User: Here is the target, a minor capsid protein from Eubacteriales: MRIRYKHKLFVRSYKVGYVKSETGAVTESLETGSFFYASLHPIDQRRWRDYATLRPIERHMIIPEGFPDVIQGDKLQMKGDRRMFRVTEARKYPSHMEIEVEVQP

And here is the starting binder, an 83-residue minibinder: SGGSSSEKEKKKLKRVMSELFDLSNEADEYEEKYGYNVEIVRDLMKRLDVLMHMIPKGKGIDAENGKRTAERLKKRLKAIKAQ

Predicted complex (target, then binder):
Amino acid sequence: MRIRYKHKLFVRSYKVGYVKSETGAVTESLETGSFFYASLHPIDQRRWRDYATLRPIERHMIIPEGFPDVIQGDKLQMKGDRRMFRVTEARKYPSHMEIEVEVQP
Amino acid sequence: SGGSSSEKEKKKLKRVMSELFDLSNEADEYEEKYGYNVEIVRDLMKRLDVLMHMIPKGKGIDAENGKRTAERLKKRLKAIKAQ
């Protein structure tokens, strides 16, 4: 069952950096960013807009409280979900923000 | 060393918030996997109370979010304990 979405979710964001190992390999590093509450809108709002190559990717729209410092390329983790999400778009409007994310492997 | 005292305070709050985030996830996992265990719930509530006291009072949106998060988790743990 059920209802793990009836309250706003507690979200932890990350800024993505890169580190180079002693061998020269480049890997991602995550630095804790902001914490905020947000409503999570399930994927039923995903619409395919054209007939070209469609890729079903799990995506969500997140409406945070306030204006957290979140931009495209950041990553998010929602309380209770072990998956990491990448921010694909962060739109600021006069009264609110909309953050689109997609799940990462 | 240079960081302002405000920046040091922000870093401490980030640490507390991250621990609170992790504690909240631990509570979710406990509830899903084990059902109600009074001793574990009491331990979680004790650890939560410590974190709540580390959140600065009256310090903007981050502290307010911390208090809100802690209160929500506390209510949830109390509800679990009452069952």

Where do they meet?

Advisor: Binder helices 1 and 3 lie across target strands and neighbouring loops. The target offers aromatic surface at Phe10, Phe35 and Tyr37, flanked by positively charged Arg12 and Lys79. All structures and binding changes here are computed predictions, not measurements.

User: Does p.Ser18Asn in the binder impair binding?

Advisor: No, it improves predicted binding. Binder Ser18 hydrogen-bonds to target Arg12 and rests against Phe35. The longer asparagine keeps both contacts and also hydrogen-bonds to target Thr32, which probably explains the gain. This variant becomes the parent sequence, the one later swaps build on.

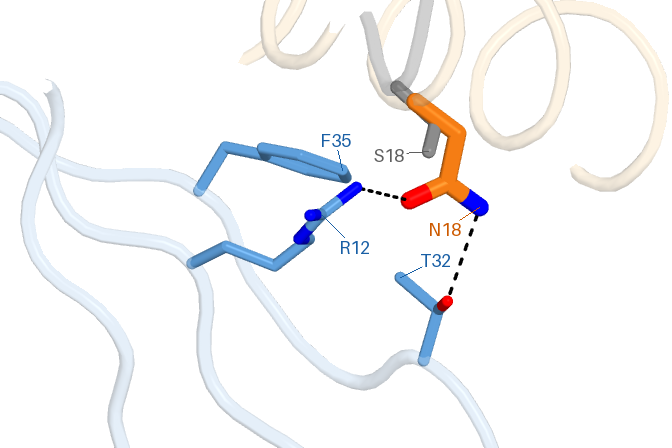
The p.Ser18Asn swap, with the old side chain gray, the new one orange, and target Arg12, Thr32 and Phe35 blue. Here and below, any dashes link polar atoms that lie close in one sampled model; the text goes by what most predictions agree on, which may be fewer bonds.

User: Rate p.Asn65Ser: helps, hurts, or neutral?

Advisor: Neutral, as modelled. Binder Asn65 leans on target Tyr37, while serine finds no lasting partner. The binder shifts, losing some contacts and gaining others, including a hydrogen bond from its Asp49 to target Tyr37. These may cancel out. The parent sequence stays.

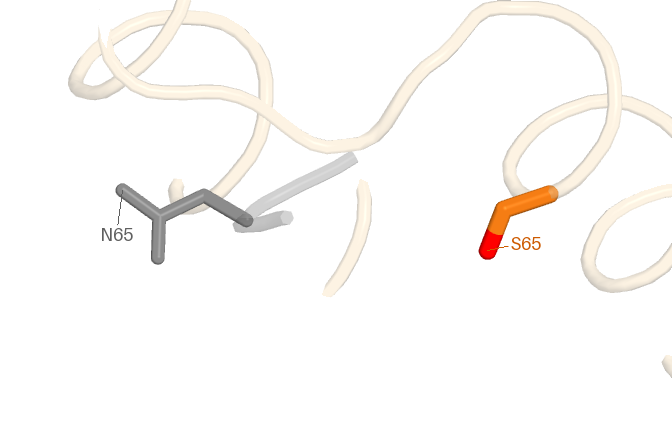
The p.Asn65Ser swap, with the old binder superimposed on the new pose.

User: Does the variant with p.Met17Leu, p.Glu32Lys and p.Arg72Glu bind more tightly than the parent sequence?

Advisor: Yes, it is predicted to. Binder Leu17 keeps methionine's contact with target Phe35 but loses Phe10, and binder position 32 now grazes target Gly80. Where binder Arg72 only brushes target Lys8 and Tyr37, glutamate lies against Tyr37 and hydrogen-bonds to it. Binder Ser24 and Asp28 lose their polar bonds to target Lys79. An acid plausibly suits this lysine-flanked patch, but no swap is isolated. All three carry forward.

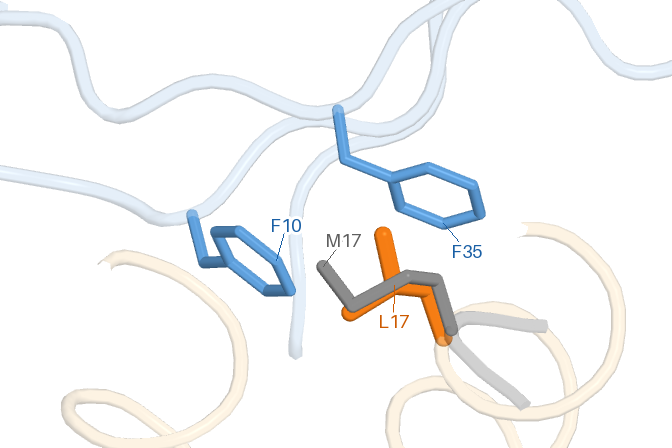
The p.Met17Leu swap beside target Phe10 and Phe35.

User: With p.Asn18Asp and p.Lys33Ala, is binding tightened or loosened?

Advisor: Seemingly neither, by the prediction. Binder Asp18 retains asparagine's contacts with target Thr32 and Phe35 and adds a salt bridge to Arg12. Binder position 33 has no stable target contact either way. Neither swap is kept.

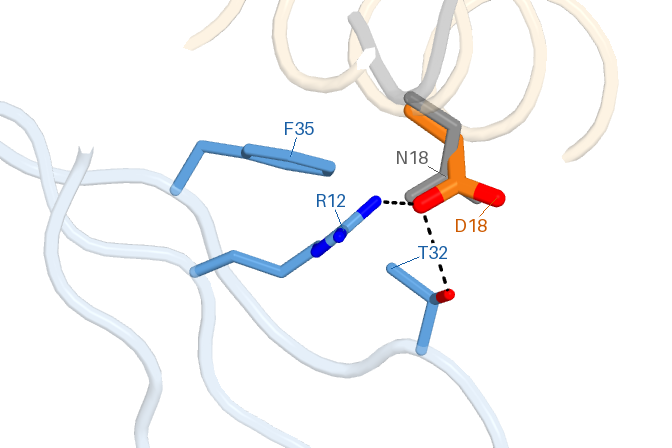
The p.Asn18Asp swap among target Arg12, Thr32 and Phe35.

User: Do p.Leu17Met and p.Asn25Ser impair binding?

Advisor: No; predicted binding is left intact. At binder position 17, methionine touches target Phe35 as leucine does, and binder Ser25 preserves asparagine's hydrogen bond to the backbone of target Gly80. Each seems an adequate substitute, but the parent sequence stands.

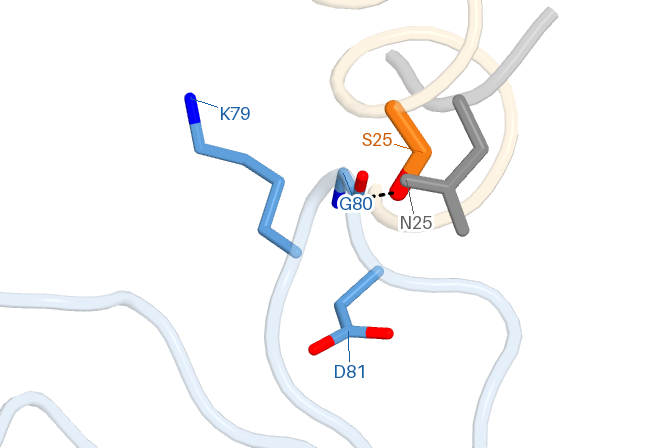
The p.Asn25Ser swap near target Lys79, Gly80 and Asp81.

User: Rate p.Phe21Leu with p.Glu72Arg: helps, hurts, or neutral?

Advisor: Hurts badly in the prediction, which yields no reliable pose. In the parent sequence, Phe21 nestles among target Phe10, Val11, Arg12, Phe35, Gln77, Met78 and Lys79. Leucine may underfill that space, while arginine replaces the acid bonded to target Tyr37. Either could contribute, and both are dropped.

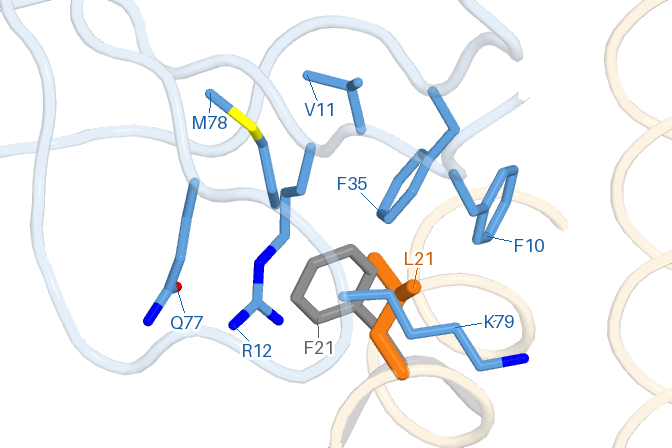
The p.Phe21Leu swap laid onto the earlier pose, amid target residues including Phe10, Arg12, Phe35 and Met78.

User: Does the variant with p.Asn18Arg and p.Glu72Gly bind more tightly?

Advisor: No; predicted binding is far weaker, and the binder cannot be placed with confidence. Binder Arg18 may repel target Arg12, asparagine's partner. Glycine removes the side chain that engages target Tyr37 and may also destabilize the helix. These effects cannot be separated, and neither swap stays.

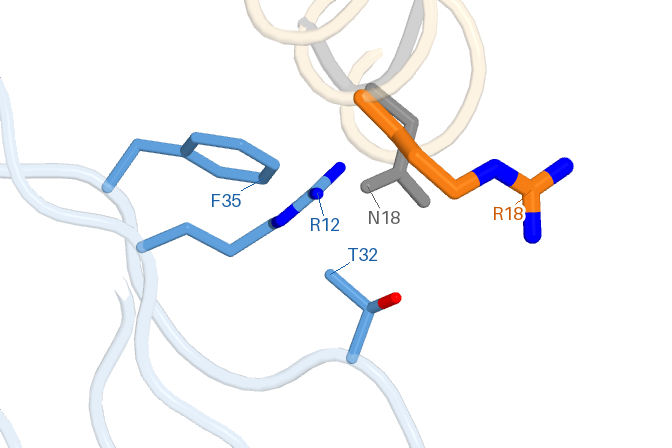
The p.Asn18Arg swap with target Arg12, Thr32 and Phe35.

User: With p.Asn18Asp alone, is binding tightened or loosened?

Advisor: Neither, as computed. Aspartate again adds a salt bridge to target Arg12 while keeping the hydrogen bond to Thr32. The cost of stripping water from a charged group may offset the attraction. The binder retains Asn18.

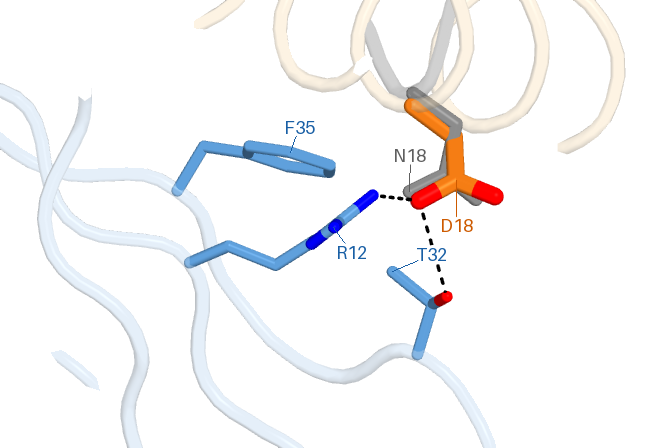
The p.Asn18Asp swap facing target Arg12, Thr32 and Phe35.

User: Does p.Asn18Phe impair binding?

Advisor: Yes, predicted binding is impaired. The ring lies against target Arg12, Thr32 and Phe35 but cannot make asparagine's side-chain hydrogen bonds, and binder Phe21 loses touch with target Phe35. This spot appears to prefer a compact polar group, so the swap is dropped.

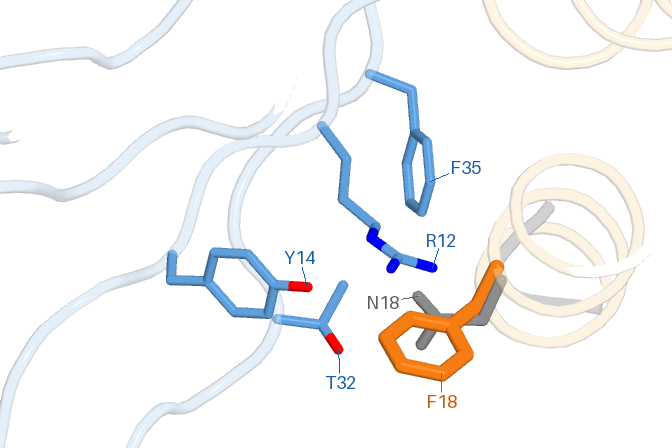
The p.Asn18Phe swap among target Arg12, Tyr14, Thr32 and Phe35.

User: How do p.Lys14Tyr, p.Leu17Met and p.Arg68Asn rate together?

Advisor: They hurt predicted binding greatly. Binder position 14 trades a hydrogen bond to the backbone of target Thr32 for contact with Phe35. Binder position 68 loses both its salt bridge to target Glu65 and its contact with Tyr37. Binder Met17 reaches target Phe10 as well as Phe35, and the pose shifts. Since methionine is tolerated in an earlier variant, the other swaps are likelier causes. None is kept.

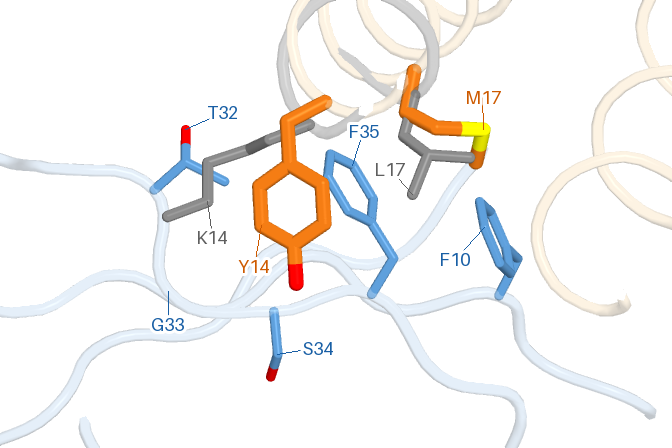
The p.Lys14Tyr and p.Leu17Met swaps beside target Phe10 and Thr32 through Phe35.

User: Does the variant with p.Leu17Ala and p.Lys32Arg bind more tightly?

Advisor: No; modelled binding is much weaker. Binder Ala17 still touches target Phe35, but offers less hydrophobic surface than leucine. Binder position 32 loses its glancing contact with target Gly80, and binder Asn18 lets go of target Thr32. Poorer packing could be responsible, though it is not isolated. The parent sequence stays.

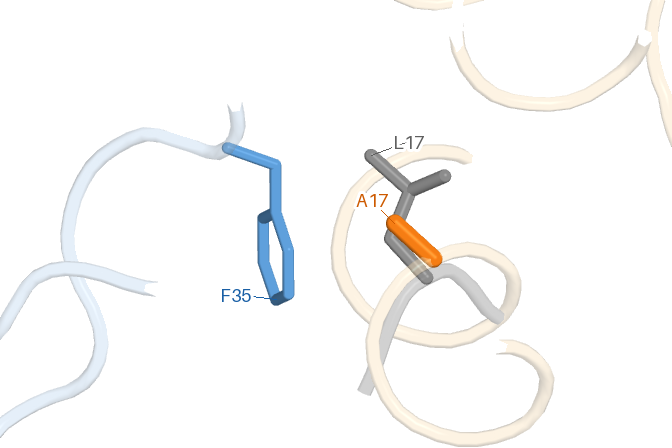
The p.Leu17Ala swap next to target Phe35.

User: With p.Asn18Lys and p.Glu72Arg, is binding tightened or loosened?

Advisor: Greatly loosened, by the look of the prediction, with no trustworthy pose. Side chains that hydrogen-bond to target Arg12, Thr32 and Tyr37 give way to positive ones, which target Arg12, Lys8 and Lys79 may repel. Both swaps are discarded.

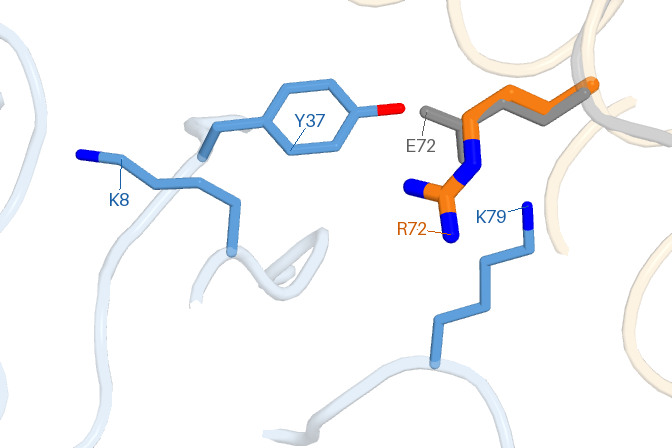
The p.Glu72Arg swap laid onto the earlier pose, with target Lys8, Tyr37 and Lys79.

User: Do p.Asp62Gln and p.Thr69Ala impair binding?

Advisor: No, they improve predicted binding. Binder Asp62 hardly reaches target Phe35, whereas the longer glutamine lies against Ser34 and hydrogen-bonds to the Phe35 backbone, to which binder Asn65 now also bonds. Binder Ala69 gives up threonine's side-chain hydrogen bonds but keeps its contact with target Phe10 and its backbone bond to Tyr37. Binder Asp28 regains its salt bridge to target Lys79. Better bonding along the strand may explain the gain, though neither swap earns sole credit. Both join the parent sequence.

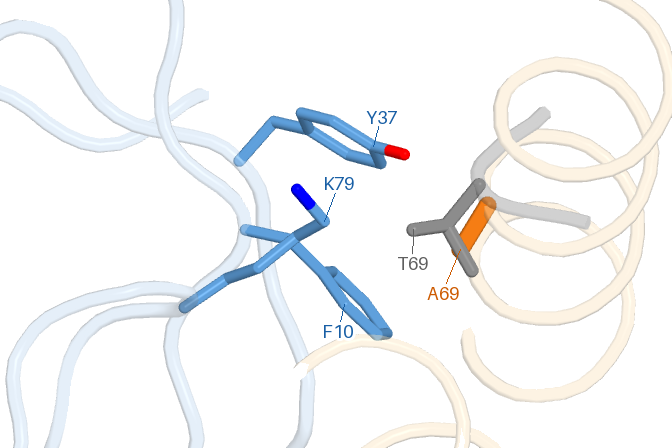
The p.Thr69Ala swap among target Phe10, Tyr37 and Lys79.

User: Rate p.Glu72Asp: helps, hurts, or neutral?

Advisor: Neutral, in the prediction. The shorter acid no longer rests against target Tyr37 but still hydrogen-bonds to it, suggesting that the carboxylate matters more than chain length. The binder keeps Glu72.

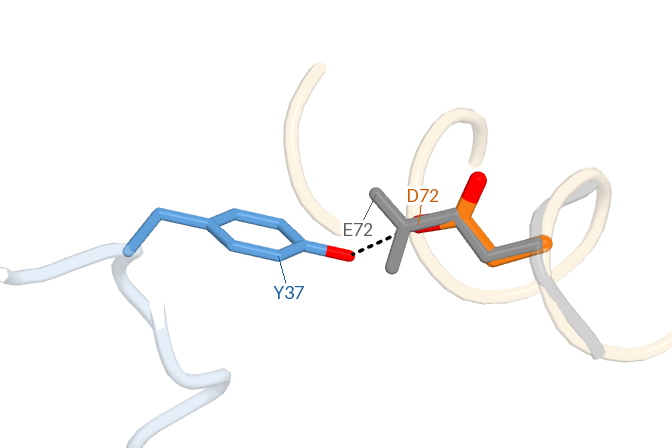
The p.Glu72Asp swap beside target Tyr37.

User: Does the variant with p.Leu17Pro and p.Phe21Arg bind more tightly?

Advisor: No; binding is expected to be far weaker, and no dependable pose emerges. Proline may distort binder helix 1 where leucine meets target Phe35, while arginine would bring positive charge into the ring's niche beside target Arg12. Neither is adopted.

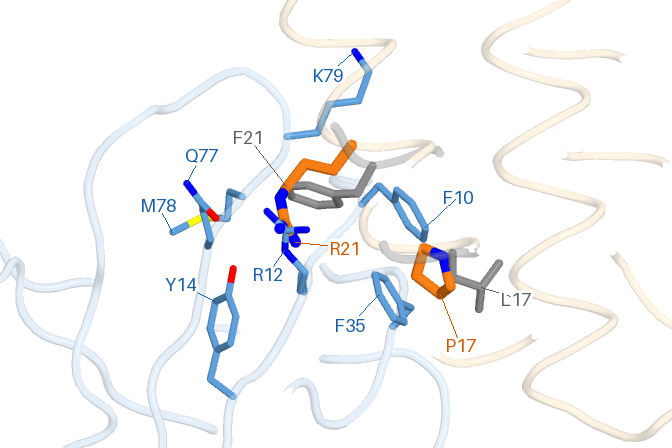
The p.Leu17Pro and p.Phe21Arg swaps laid onto the earlier pose, near target residues including Phe10, Arg12, Phe35 and Lys79.

User: With p.Asn25Thr, is binding tightened or loosened?

Advisor: Seemingly neither, as modelled. Threonine preserves the hydrogen bond to the backbone of target Gly80 and adds packing against Gly80 and Arg82, without evident benefit. Binder Asn25 stays.

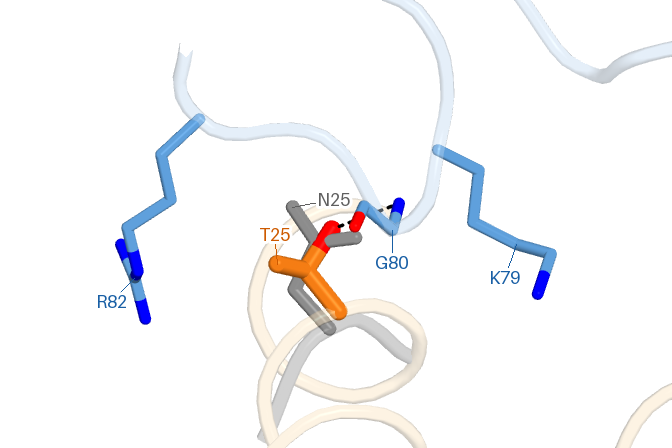
The p.Asn25Thr swap near target Lys79, Gly80 and Arg82.

User: Do p.Phe21Gln and p.Ser24Trp impair binding?

Advisor: Yes, predicted binding is severely impaired, and the binder's placement becomes uncertain. Glutamine probably cannot reproduce the ring's broad packing, and tryptophan may crowd target Lys79 where the small serine fits. Their shares are unknown, and both are dropped.

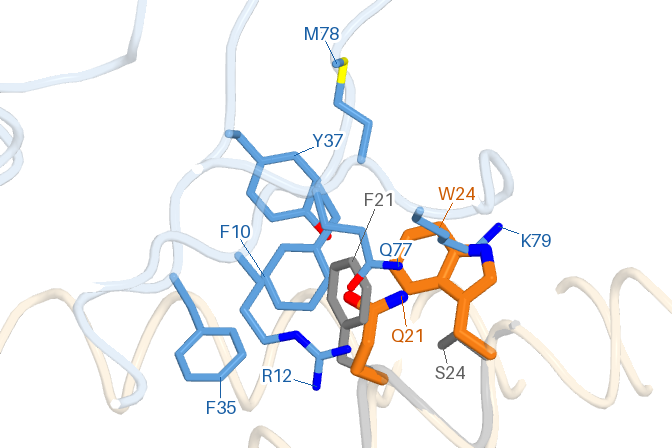
The p.Phe21Gln and p.Ser24Trp swaps laid onto the earlier pose, near target residues including Phe10, Phe35, Tyr37 and Lys79.

User: Rate p.Leu17Phe: helps, hurts, or neutral?

Advisor: Hurts, by a large predicted margin. Phenylalanine meets target Phe35 as leucine does, so that contact does not explain the drop. Binder Glu29 gains contact with target Arg82, but binder Gln62 leaves target Ser34, and binder Asn65 loses its bond to target Phe35. The bulkier ring may disturb how the helices sit. The binder keeps Leu17.

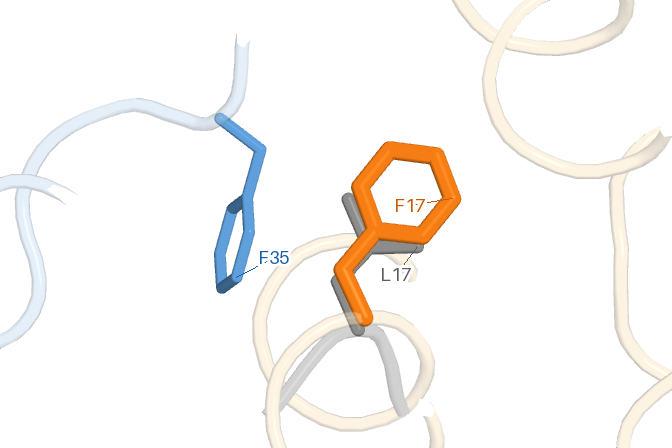
The p.Leu17Phe swap next to target Phe35.

User: Which design comes out best?

Advisor: The one carrying p.Met17Leu, p.Ser18Asn, p.Glu32Lys, p.Asp62Gln, p.Thr69Ala and p.Arg72Glu. Its predicted binding is far better than the starting binder's, and its interface is confidently modelled.

Its sequence is: SGGSSSEKEKKKLKRVLNELFDLSNEADEYEKKYGYNVEIVRDLMKRLDVLMHMIPKGKGIQAENGKRAAEELKKRLKAIKAQ

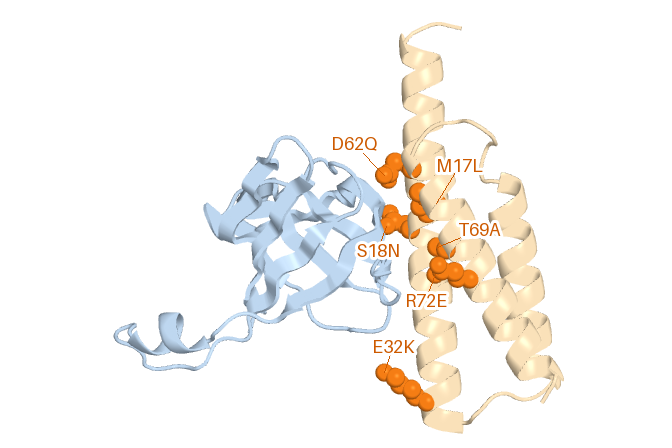
The whole final complex, with the target pale blue, the binder pale orange, and side chains that differ from the start as orange spheres.

User: What does this target want from a binder?

Advisor: The predictions favor a snug hydrophobic centre ringed by polar contacts. On binder helix 1, that means Phe21 between target Phe10, Phe35 and Met78, although it is only ever replaced alongside another swap, and leucine or methionine at position 17. Binder position 18 suits asparagine or aspartate, linking target Arg12 and Thr32, while position 25 accepts small polar side chains that bond to target Gly80. Binder Asp22 and Asp28 pair with target Arg12 and Lys79, but are never varied.

On binder helix 3, the predictions favor Gln62 together with a small Ala69 along the target's strand, and an acid at position 72 facing target Tyr37. They argue against phenylalanine at binder position 17 or 18. Less directly, through combined swaps, they also disfavor positive charge at 18 and 72, alanine or proline at 17, bulk at 24, glycine at 72, and giving up the binder's Lys14 and Arg68.